The binder covers a face of the target made of several strands, along with neighbouring loops and a flanking helix. The strands offer aromatic and aliphatic side chains, interspersed with lysines and an arginine. The target is a predicted bacterial ATP-dependent endonuclease of the OLD family, or possibly one domain of it.

Target sequence: MYISKVSLINYKNFANAKFLFNKGINTIIGENGAGKTNVFQAIRLLLEDTSLHYSYKLTENDFNRVLEDDSWKGHWIIISLEFNELTNEEAIQSLFIHGAGIAEDDYVDKASYNLFFRPKADIRQRLSELVEGDTVGLNNILDEITINDNYETFFYRKKYCRF

The starting design is an 87-residue minibinder: DDDPEFAKPFEGMGAYQLLKMAMKYNKMLNSPNFQEQIKGASKSYFRQIRRVKRRLKKVKKRYKRTGKLSHKESLRLAMRALQLLLA

Backbone model:
């Protein structure tokens, strides 16, 4: 089992980036030291969260800084890890199989583990009630947003069955 | 099958909000930096990106003309564009 892909949206120095890995030794080309560190930190964030629950929490400082008006509010951070060549071990298979109504024929040999850092459901619902062009209503909702009260981390696992 | 589960990140979002997300993701898919990163990808992958761009243009044009926006169609566009970004 190895990480074959890391995808980053709005995270640290990455507006939108994809990193492909091979089995064995990998080199991240074209990134400086801080960029390489941020990729590894994203990987650790997902892996540690599955293990410890309390290790690292995303903050407003984790958003990409390309935004001209310092407006992280309402934006999503998305981190996606793809795992390839999953083993047949029951413990490994159980990490990526959710038994709720999914009738799995066999093993999962490729899967993704995804983190969505986004506004909570109540904020998303209020935003959805705005009509186009209601910039005052939009800004009022966005101005209320704090990470501690109004943002959530949502994990999503997707399997890829090939039979 | 992959449709219902991948819709979960988008729960509670209205059609207009979903259209805006689809537009954002489509812009990322067609950005010069992303296109350079994926230039070795399959012809099928690029065809799917172009299909999203075309469908999004049609939905935007219809919305401007009629004021009507389908939640189902906006959700599908947002989901498909994000799936392509993460693929």
């Amino acid at each position: 089992m190895y990480i074959s892909k890391v995808s980053l949206i709005n995270y640290k120095n990455f507006a939108n980036a994809k990193f492909l890995f091979n089995k064995g030794i990998n080199t991240i080309i074209g990134e400086n030291g801080a960029g390489k560190t941020n990729v590894f930190q994203a990987i650790r964030l997902l892996l540690e969260d599955t293990s410890l629950h309390y290790s690292y929490k995303l903050t407003e400082n984790d958003f990409n800084r390309v935004l001209e008006d310092d407006s992280w509010k309402g934006h999503w951070i998305i981190i996606s890890l793809e795992f390839n060549e999953l083993t047949n071990e029951e413990a490994i298979q159980s990490l990526f199989i959710h038994g709720a109504g999914i009738a799995e024929d066999d093993y999962v040999d490729k899967a993704s583990y995804n983190l969505f850092f986004r506004p909570k459901a109540d904020i998303r619902q209020r935003l959805s009630e705005l009509v186009e062009g209601d910039t005052v209503g939009l800004n009022n909702i966005l101005d209320e947003i704090t990470i501690n009260d109004n943002y959530e981390t949502f994990f999503y696992r997707k399997k890829y069955c090939r039979f | 099958d992959d449709d219902p589960e991948f819709a979960k990140p988008f729960e509670g979002m209205g059609a207009y909000q979903l259209l805006k997300m689809a537009m954002k993701y489509n812009k990322m898919l067609n950005s010069p930096n992303f296109q350079e990163q994926i230039k070795g990808a399959s012809k099928s992958y690029f065809r799917q990106i172009r299909r999203v761009k075309r469908r999004l243009k049609k939905v935007k044009k219809r919305y401007k003309r009629t004021g009507k926006l389908s939640h189902k169609e906006s959700l599908r566009l947002a989901m498909r564009a994000l799936q392509l970004l993460l693929a």

All structures and binding changes here come from computation, with nothing measured at the bench.

At the start, the binder's first helix lies against target F116, F154 and Y156, and the loop after it meets target W76 and R124. The second helix spans the site from target E132 to N16, while the third and fourth both reach target K18. The fifth rests on target I9, I78 and F116 and ends beside K5 and K18. Each candidate is made by mutating the template, meaning the best design so far, and is compared with it.

F6L with Y63L on the target: a predicted impairment. In the binder's first helix, leucine keeps the packing and backbone hydrogen bond that F6 makes with target Y156. In the fourth, L63 hardly reaches target E132, against which the tyrosine rests. New contacts from binder D3 and K8 evidently do not compensate. Either lost ring could be responsible, and the template stays.

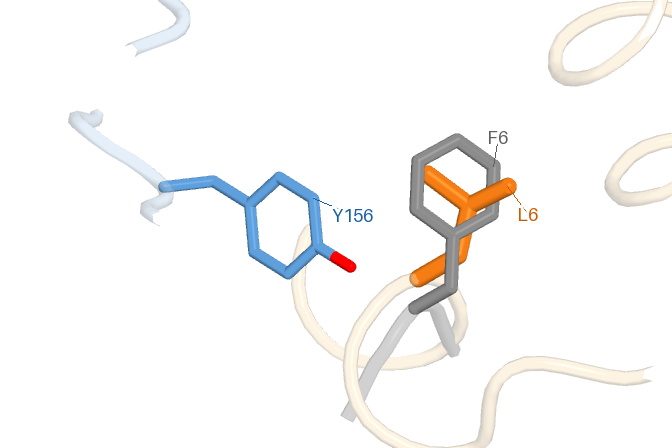
F6L beside target Y156, with the old side chain gray, the new one orange and the target's residues blue. Only one of the repeated predictions is pictured each time, with dashes for its possible hydrogen bonds; the text follows the consensus of the predictions, so the two can differ.

Re: A87V on this binder, it is predicted to bind the target far more loosely. A87 is the binder's last residue, and its backbone hydrogen-bonds to target K5 and K18. With valine, the binder cannot be placed reliably. A branched side chain may make it harder for the chain end to settle against these lysines. Alanine stays.

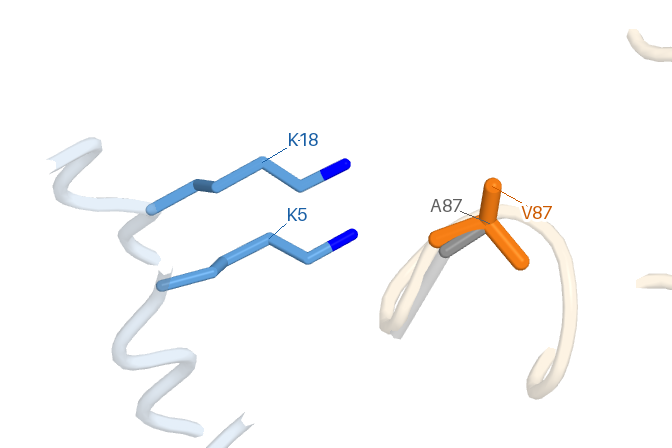
A87V with target K5 and K18.

Flagging G14Y: computed to be far looser than the template. Binder G14, in the loop after the first helix, only grazes target S128, and the tyrosine variant has no dependable bound arrangement. There is probably too little room for a ring so close to the target's helix, or the loop may need glycine's flexibility.

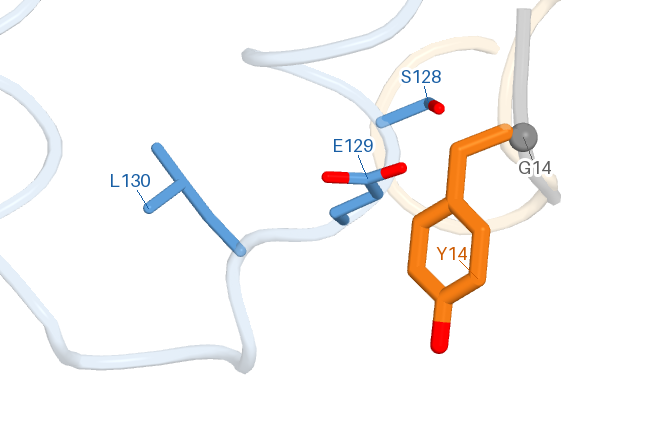
G14Y laid onto the earlier design's pose, with target S128, E129 and L130.

F6D, when placed in the template, favorably shifts predicted binding. Aspartate keeps the backbone hydrogen bond to target Y156, trades ring packing for a further hydrogen bond to it, and forms a salt bridge with target K158. An acid plausibly suits this pairing of a hydroxyl and a positive charge. Farther off, binder K27 gains a salt bridge with target E68 and binder L85 a backbone hydrogen bond to target K18, though binder P9 leaves target F154. This candidate becomes the template.

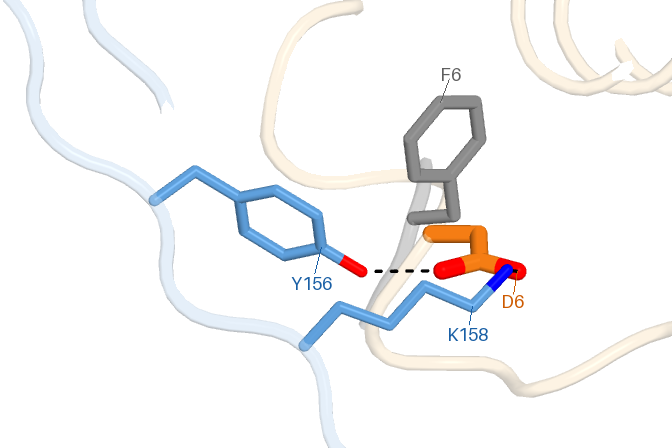
F6D with target Y156 and K158.

Seemingly, the modelled affinity of the I38K and L85Y variant is far lower than the template's. Binder I38, in the third helix, just brushes target K18. Binder L85, in the fifth, sits against target I9 and bonds to K18 through the backbone. The candidate has no trustworthy placement. Lysine might repel K18, and tyrosine might overfill the space at I9, but the effects cannot be separated.

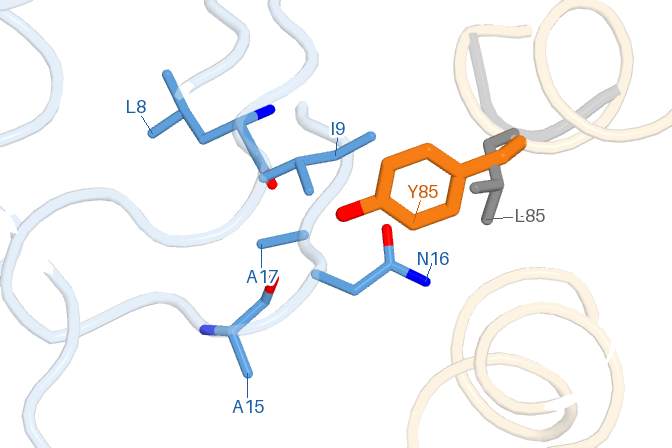
L85Y laid onto the earlier design's pose, with target L8, I9, A15, N16 and A17.

P9V with R50K on the target: a predicted improvement. In the template, binder P9 lies against target F116. Valine keeps that contact and the backbone hydrogen bond to target R118, and also reaches W76 and Y156. Binder position 50, in the fourth helix, has no lasting target contact as either residue. Fuller hydrophobic packing among the target's rings is the likelier explanation, although valine is not tested alone. Both mutations enter the template.

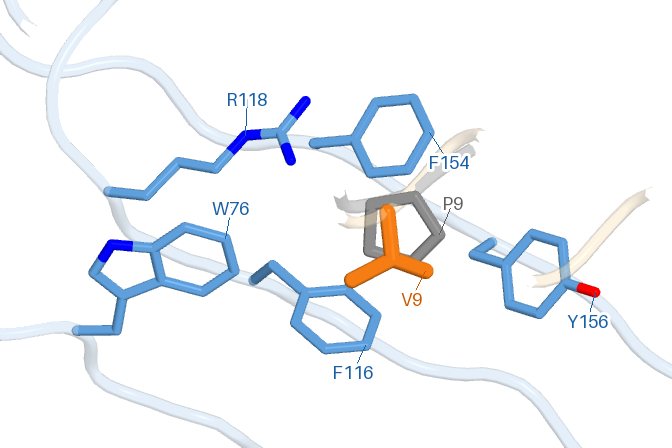
P9V with target W76, F116, R118, F154 and Y156.

Re: Y25E with L82V, the binder is expected to hold the target far more loosely. Binder Y25, in the second helix, rests on target I78, and binder L82, in the fifth, on target F116. After the change, no convincing complex emerges. Putting a charge against a hydrophobic strand residue could be costly, as could shortening the leucine. Neither mutation is kept.

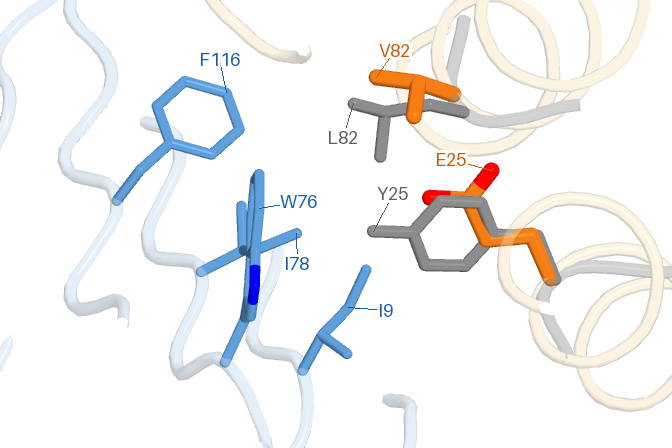
L82V and Y25E laid onto the earlier design's pose, with target I9, W76, I78 and F116.

Flagging E11D with Y16A: predicted to be looser than the template. The binder's loop keeps its backbone hydrogen bond to target R124 with either acid at position 11. Alanine in the second helix, however, gives up the packing of Y16 against target E132. Contacts also shift elsewhere, with binder V9 leaving target W76 and binder M28 leaving target N16. The missing ring is the more obvious suspect, though it is not isolated.

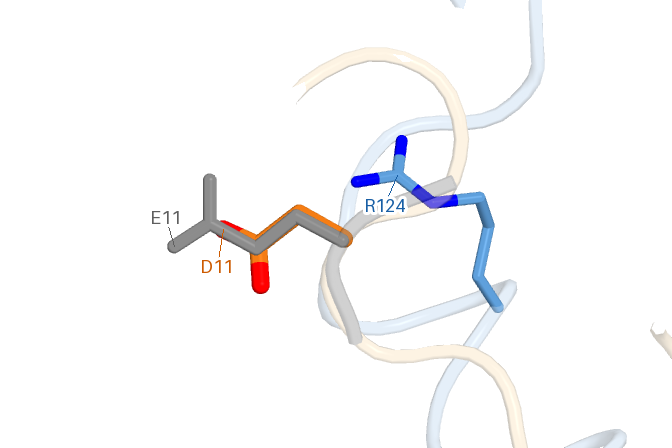
E11D with target R124.

G12P, when placed in the template, shifts predicted binding very unfavorably. Binder G12 is a loop residue in glancing contact with target R124, Q125 and S128, and the proline variant finds no reliable position on the target. Proline restricts the backbone and removes its amide hydrogen, which this particular template may not accommodate, but such light contacts do not establish a cause.

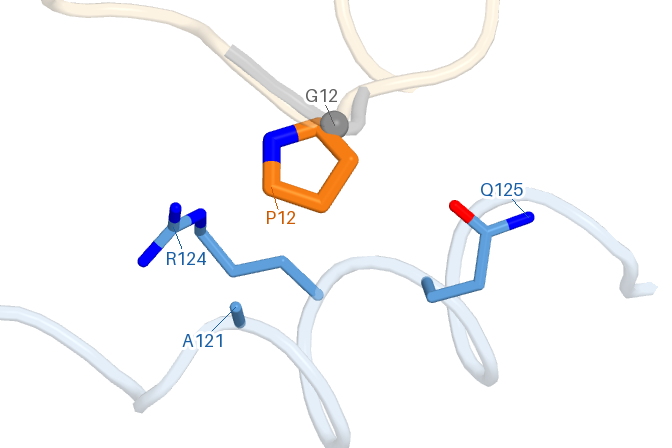
G12P with target A121, R124 and Q125.

Seemingly, the computed affinity of the R80K and L82V variant is about the same as the template's. Binder position 80, in the fifth helix, makes no sustained target contact before or after. V82 only skims target F116, where leucine packs against it. The shorter side chain thus appears tolerable, which points to Y25E as the main liability in the earlier pairing with L82V. The template is unchanged.

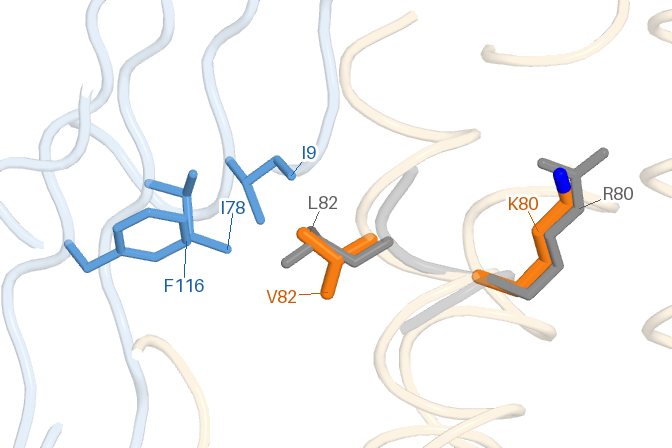
L82V and R80K with target I9, I78 and F116.

Q17K on the target: a large predicted impairment. In this template, Q17 of the binder's second helix hydrogen-bonds to target S128. Lysine still lies against the serine but loses the bond, and its charge may be unwelcome near target R124. The first helix also loses some grip: binder D6 gives up its backbone hydrogen bond to target Y156, and binder V9 its contact with target W76.

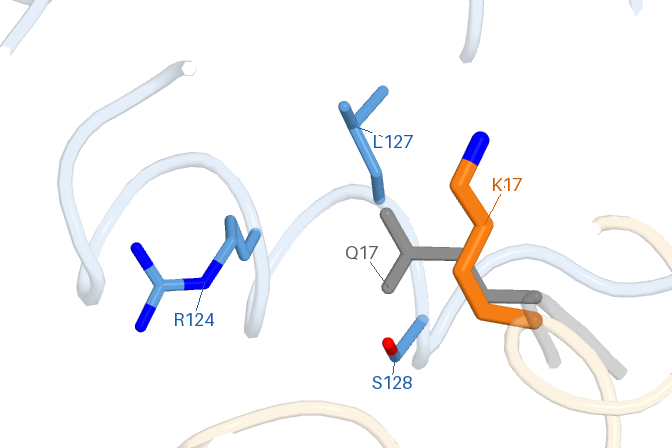
Q17K with target R124, L127 and S128.

Re: E5L with L85Y on this binder, modelled binding is far looser. Binder E5, in the first helix, leans on target Y156, while binder L85 engages target I9 and K18. The candidate's placement is too uncertain to yield new contacts. L85Y has now accompanied a large loss with different partners, which suggests, without proving it, that the site at I9 suits leucine better than a bulky phenol.

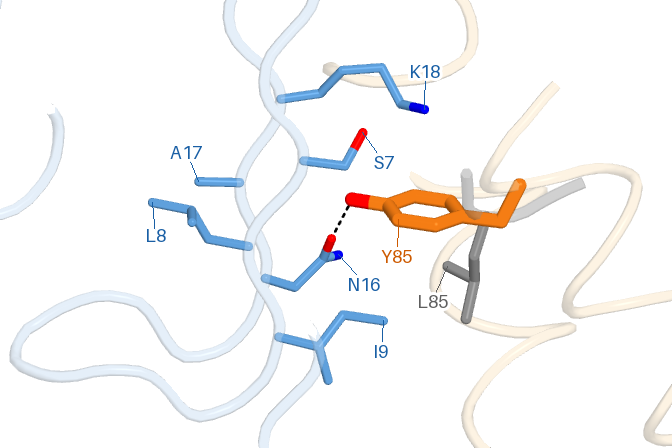
L85Y with target S7, L8, I9, N16, A17 and K18.

Flagging D6F with Y63H: predicted to be tighter than the template. Binder position 6 returns to phenylalanine, exchanging its hydrogen bonds to target Y156 and its salt bridge with K158 for packing on Y156. Binder H63 keeps the contact with target E132 and adds a hydrogen bond, a natural role for histidine beside a carboxylate. Binder D3 now bonds to target Y156, and binder K8 engages target R118 and F154, although V9 parts from Y156 and hydrogen bonds to target S128 disappear. Since aspartate outdoes phenylalanine in the starting design, the gain may come from histidine, or from phenylalanine fitting differently beside V9. Both mutations are carried forward.

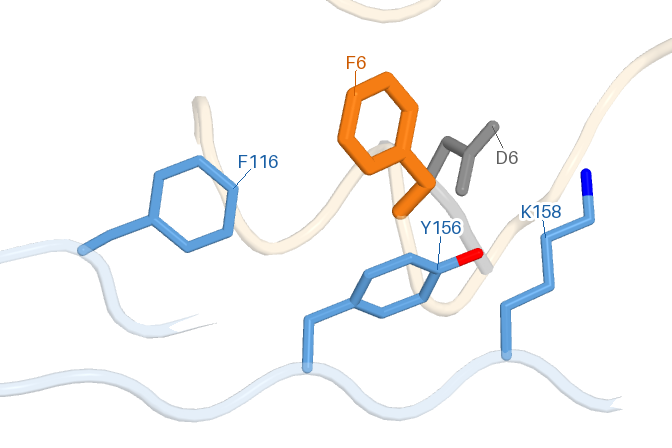
D6F with target F116, Y156 and K158.

G12P, when placed in this new template, leaves predicted binding about where it was. Proline replaces glycine's faint contacts along the target's helix with packing on target A121, while binder K8 lets go of target R118 and F154. The same mutation is very costly in the previous template, so its effect seems to depend on the rest of the binder in a way the contacts do not explain. Glycine stays.

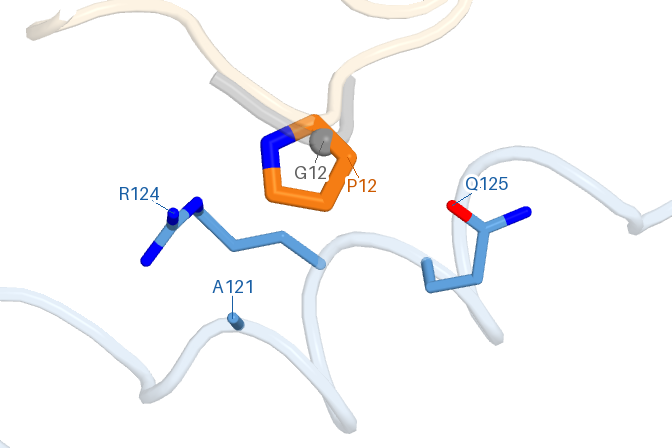
G12P beside target A121, R124 and Q125.

Seemingly, the expected affinity of the M13Q and L86Y variant is far lower than the template's. Binder M13 reaches from its loop to target W76 and R124, and binder L86, in the fifth helix, covers target I78 and S80. No credible bound structure results with the pair. A polar amide may be a poor replacement for methionine against tryptophan, and tyrosine may crowd the strands; either could suffice.

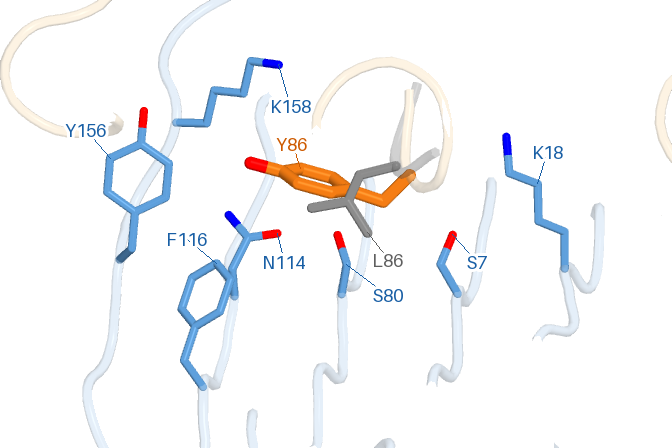
L86Y with target S7, K18, S80, N114, F116, Y156 and K158.

V9L with E11D on the target: a predicted wash. Binder L9 retains valine's contacts with target W76, F116 and F154 and adds packing on R118. The backbone hydrogen bonds from binder positions 9 and 11 survive, while that from K8 to target R118 is lost. The aromatic patch apparently accepts a larger aliphatic residue without a net gain, and the template stands.

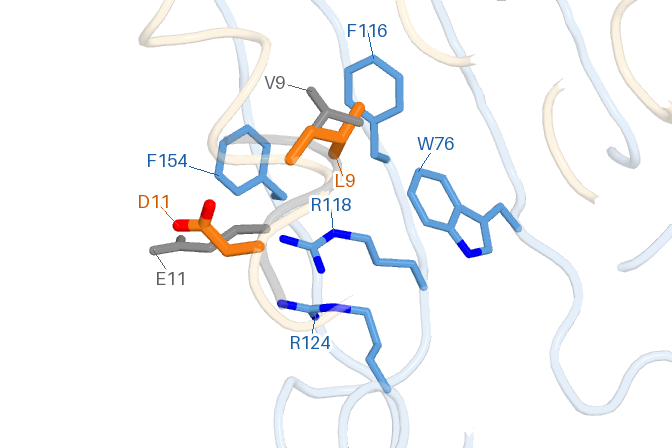
V9L and E11D with target W76, F116, R118, R124 and F154.

Re: N30Q on this binder, it is modelled to bind much like the template. Neither amide at this second-helix position stays in touch with the target, so little effect is unsurprising. Binder G14 gains a backbone hydrogen bond to target S128 and binder Y25 meets target I78, without evident benefit. Asparagine is retained.

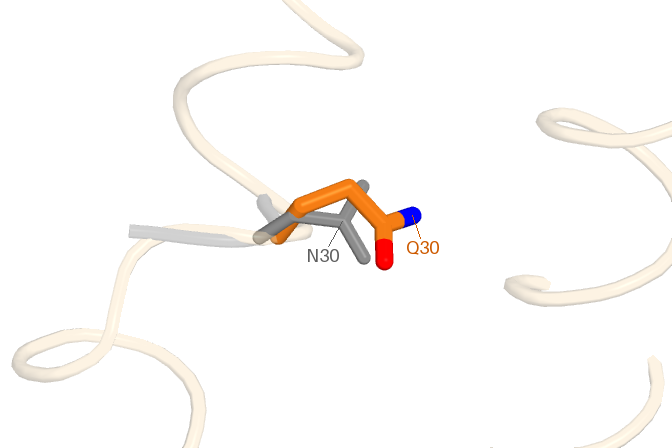
N30Q, with no target residue near enough to be drawn.

Flagging G14A with A87V: computed to be far looser than the template. Binder A14 presses on target S128, which glycine scarcely meets. Binder V87 keeps the backbone hydrogen bond to target K5 but loses the one to K18, and neighbouring L86 comes away from target S80. A87V alone is very damaging in the starting design, so a disturbed chain end is a plausible cause, though G14A may contribute.

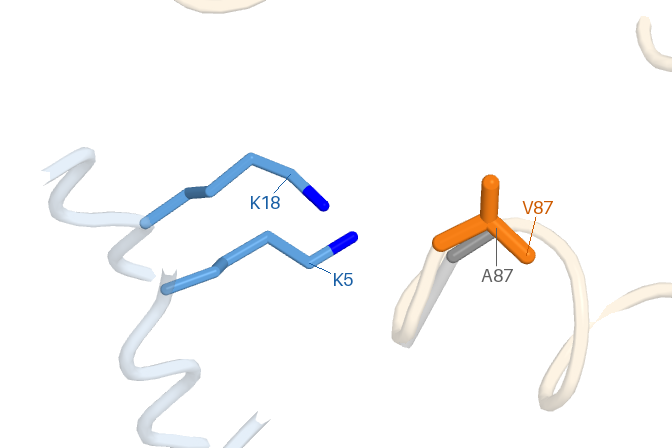
A87V beside target K5 and K18.

The best design overall is the candidate produced by D6F with Y63H. With position 6 restored, it differs from the start by P9V, R50K and Y63H. It is predicted to bind far better than the starting design, and its interface is modelled with confidence.

Final sequence: DDDPEFAKVFEGMGAYQLLKMAMKYNKMLNSPNFQEQIKGASKSYFRQIKRVKRRLKKVKKRHKRTGKLSHKESLRLAMRALQLLLA

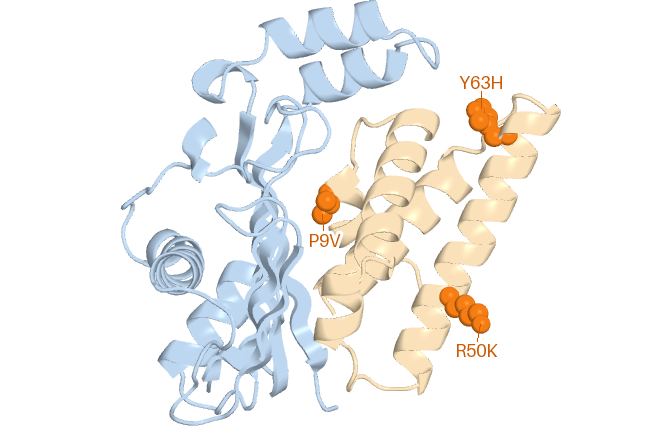
The whole final complex, with the target pale blue, the binder pale orange and the side chains that differ from the start as orange spheres.

The predictions favor a binder that covers the target's strands with hydrophobic side chains and adds polar contacts around them. Binder position 9 suits valine, or apparently leucine, against target W76, F116 and F154. In the best design, binder M13 and M21 also cover W76, and binder L82, L85 and L86 lie over target I9, I78 and F116, with position 82 tolerating valine. Binder position 6 can serve target Y156 with either phenylalanine or aspartate, depending on context. Along the target's helix and the loop beyond, the favored binder has glutamine at 17 near target L127 and S128, with tyrosine at 16 and hydrogen-bonding histidine at 63 against target E132. At the chain end, alanine at 87 leaves the backbone bonded to target K5 and K18.

On the binder, the predictions argue against tyrosine at 14, lysine at 17 and valine at 87, each very costly alone, and they make glycine the safer choice at 12 and 14. Y25E, L85Y and Y16A are suspect, as is M13Q with L86Y, though that evidence comes only from paired mutations.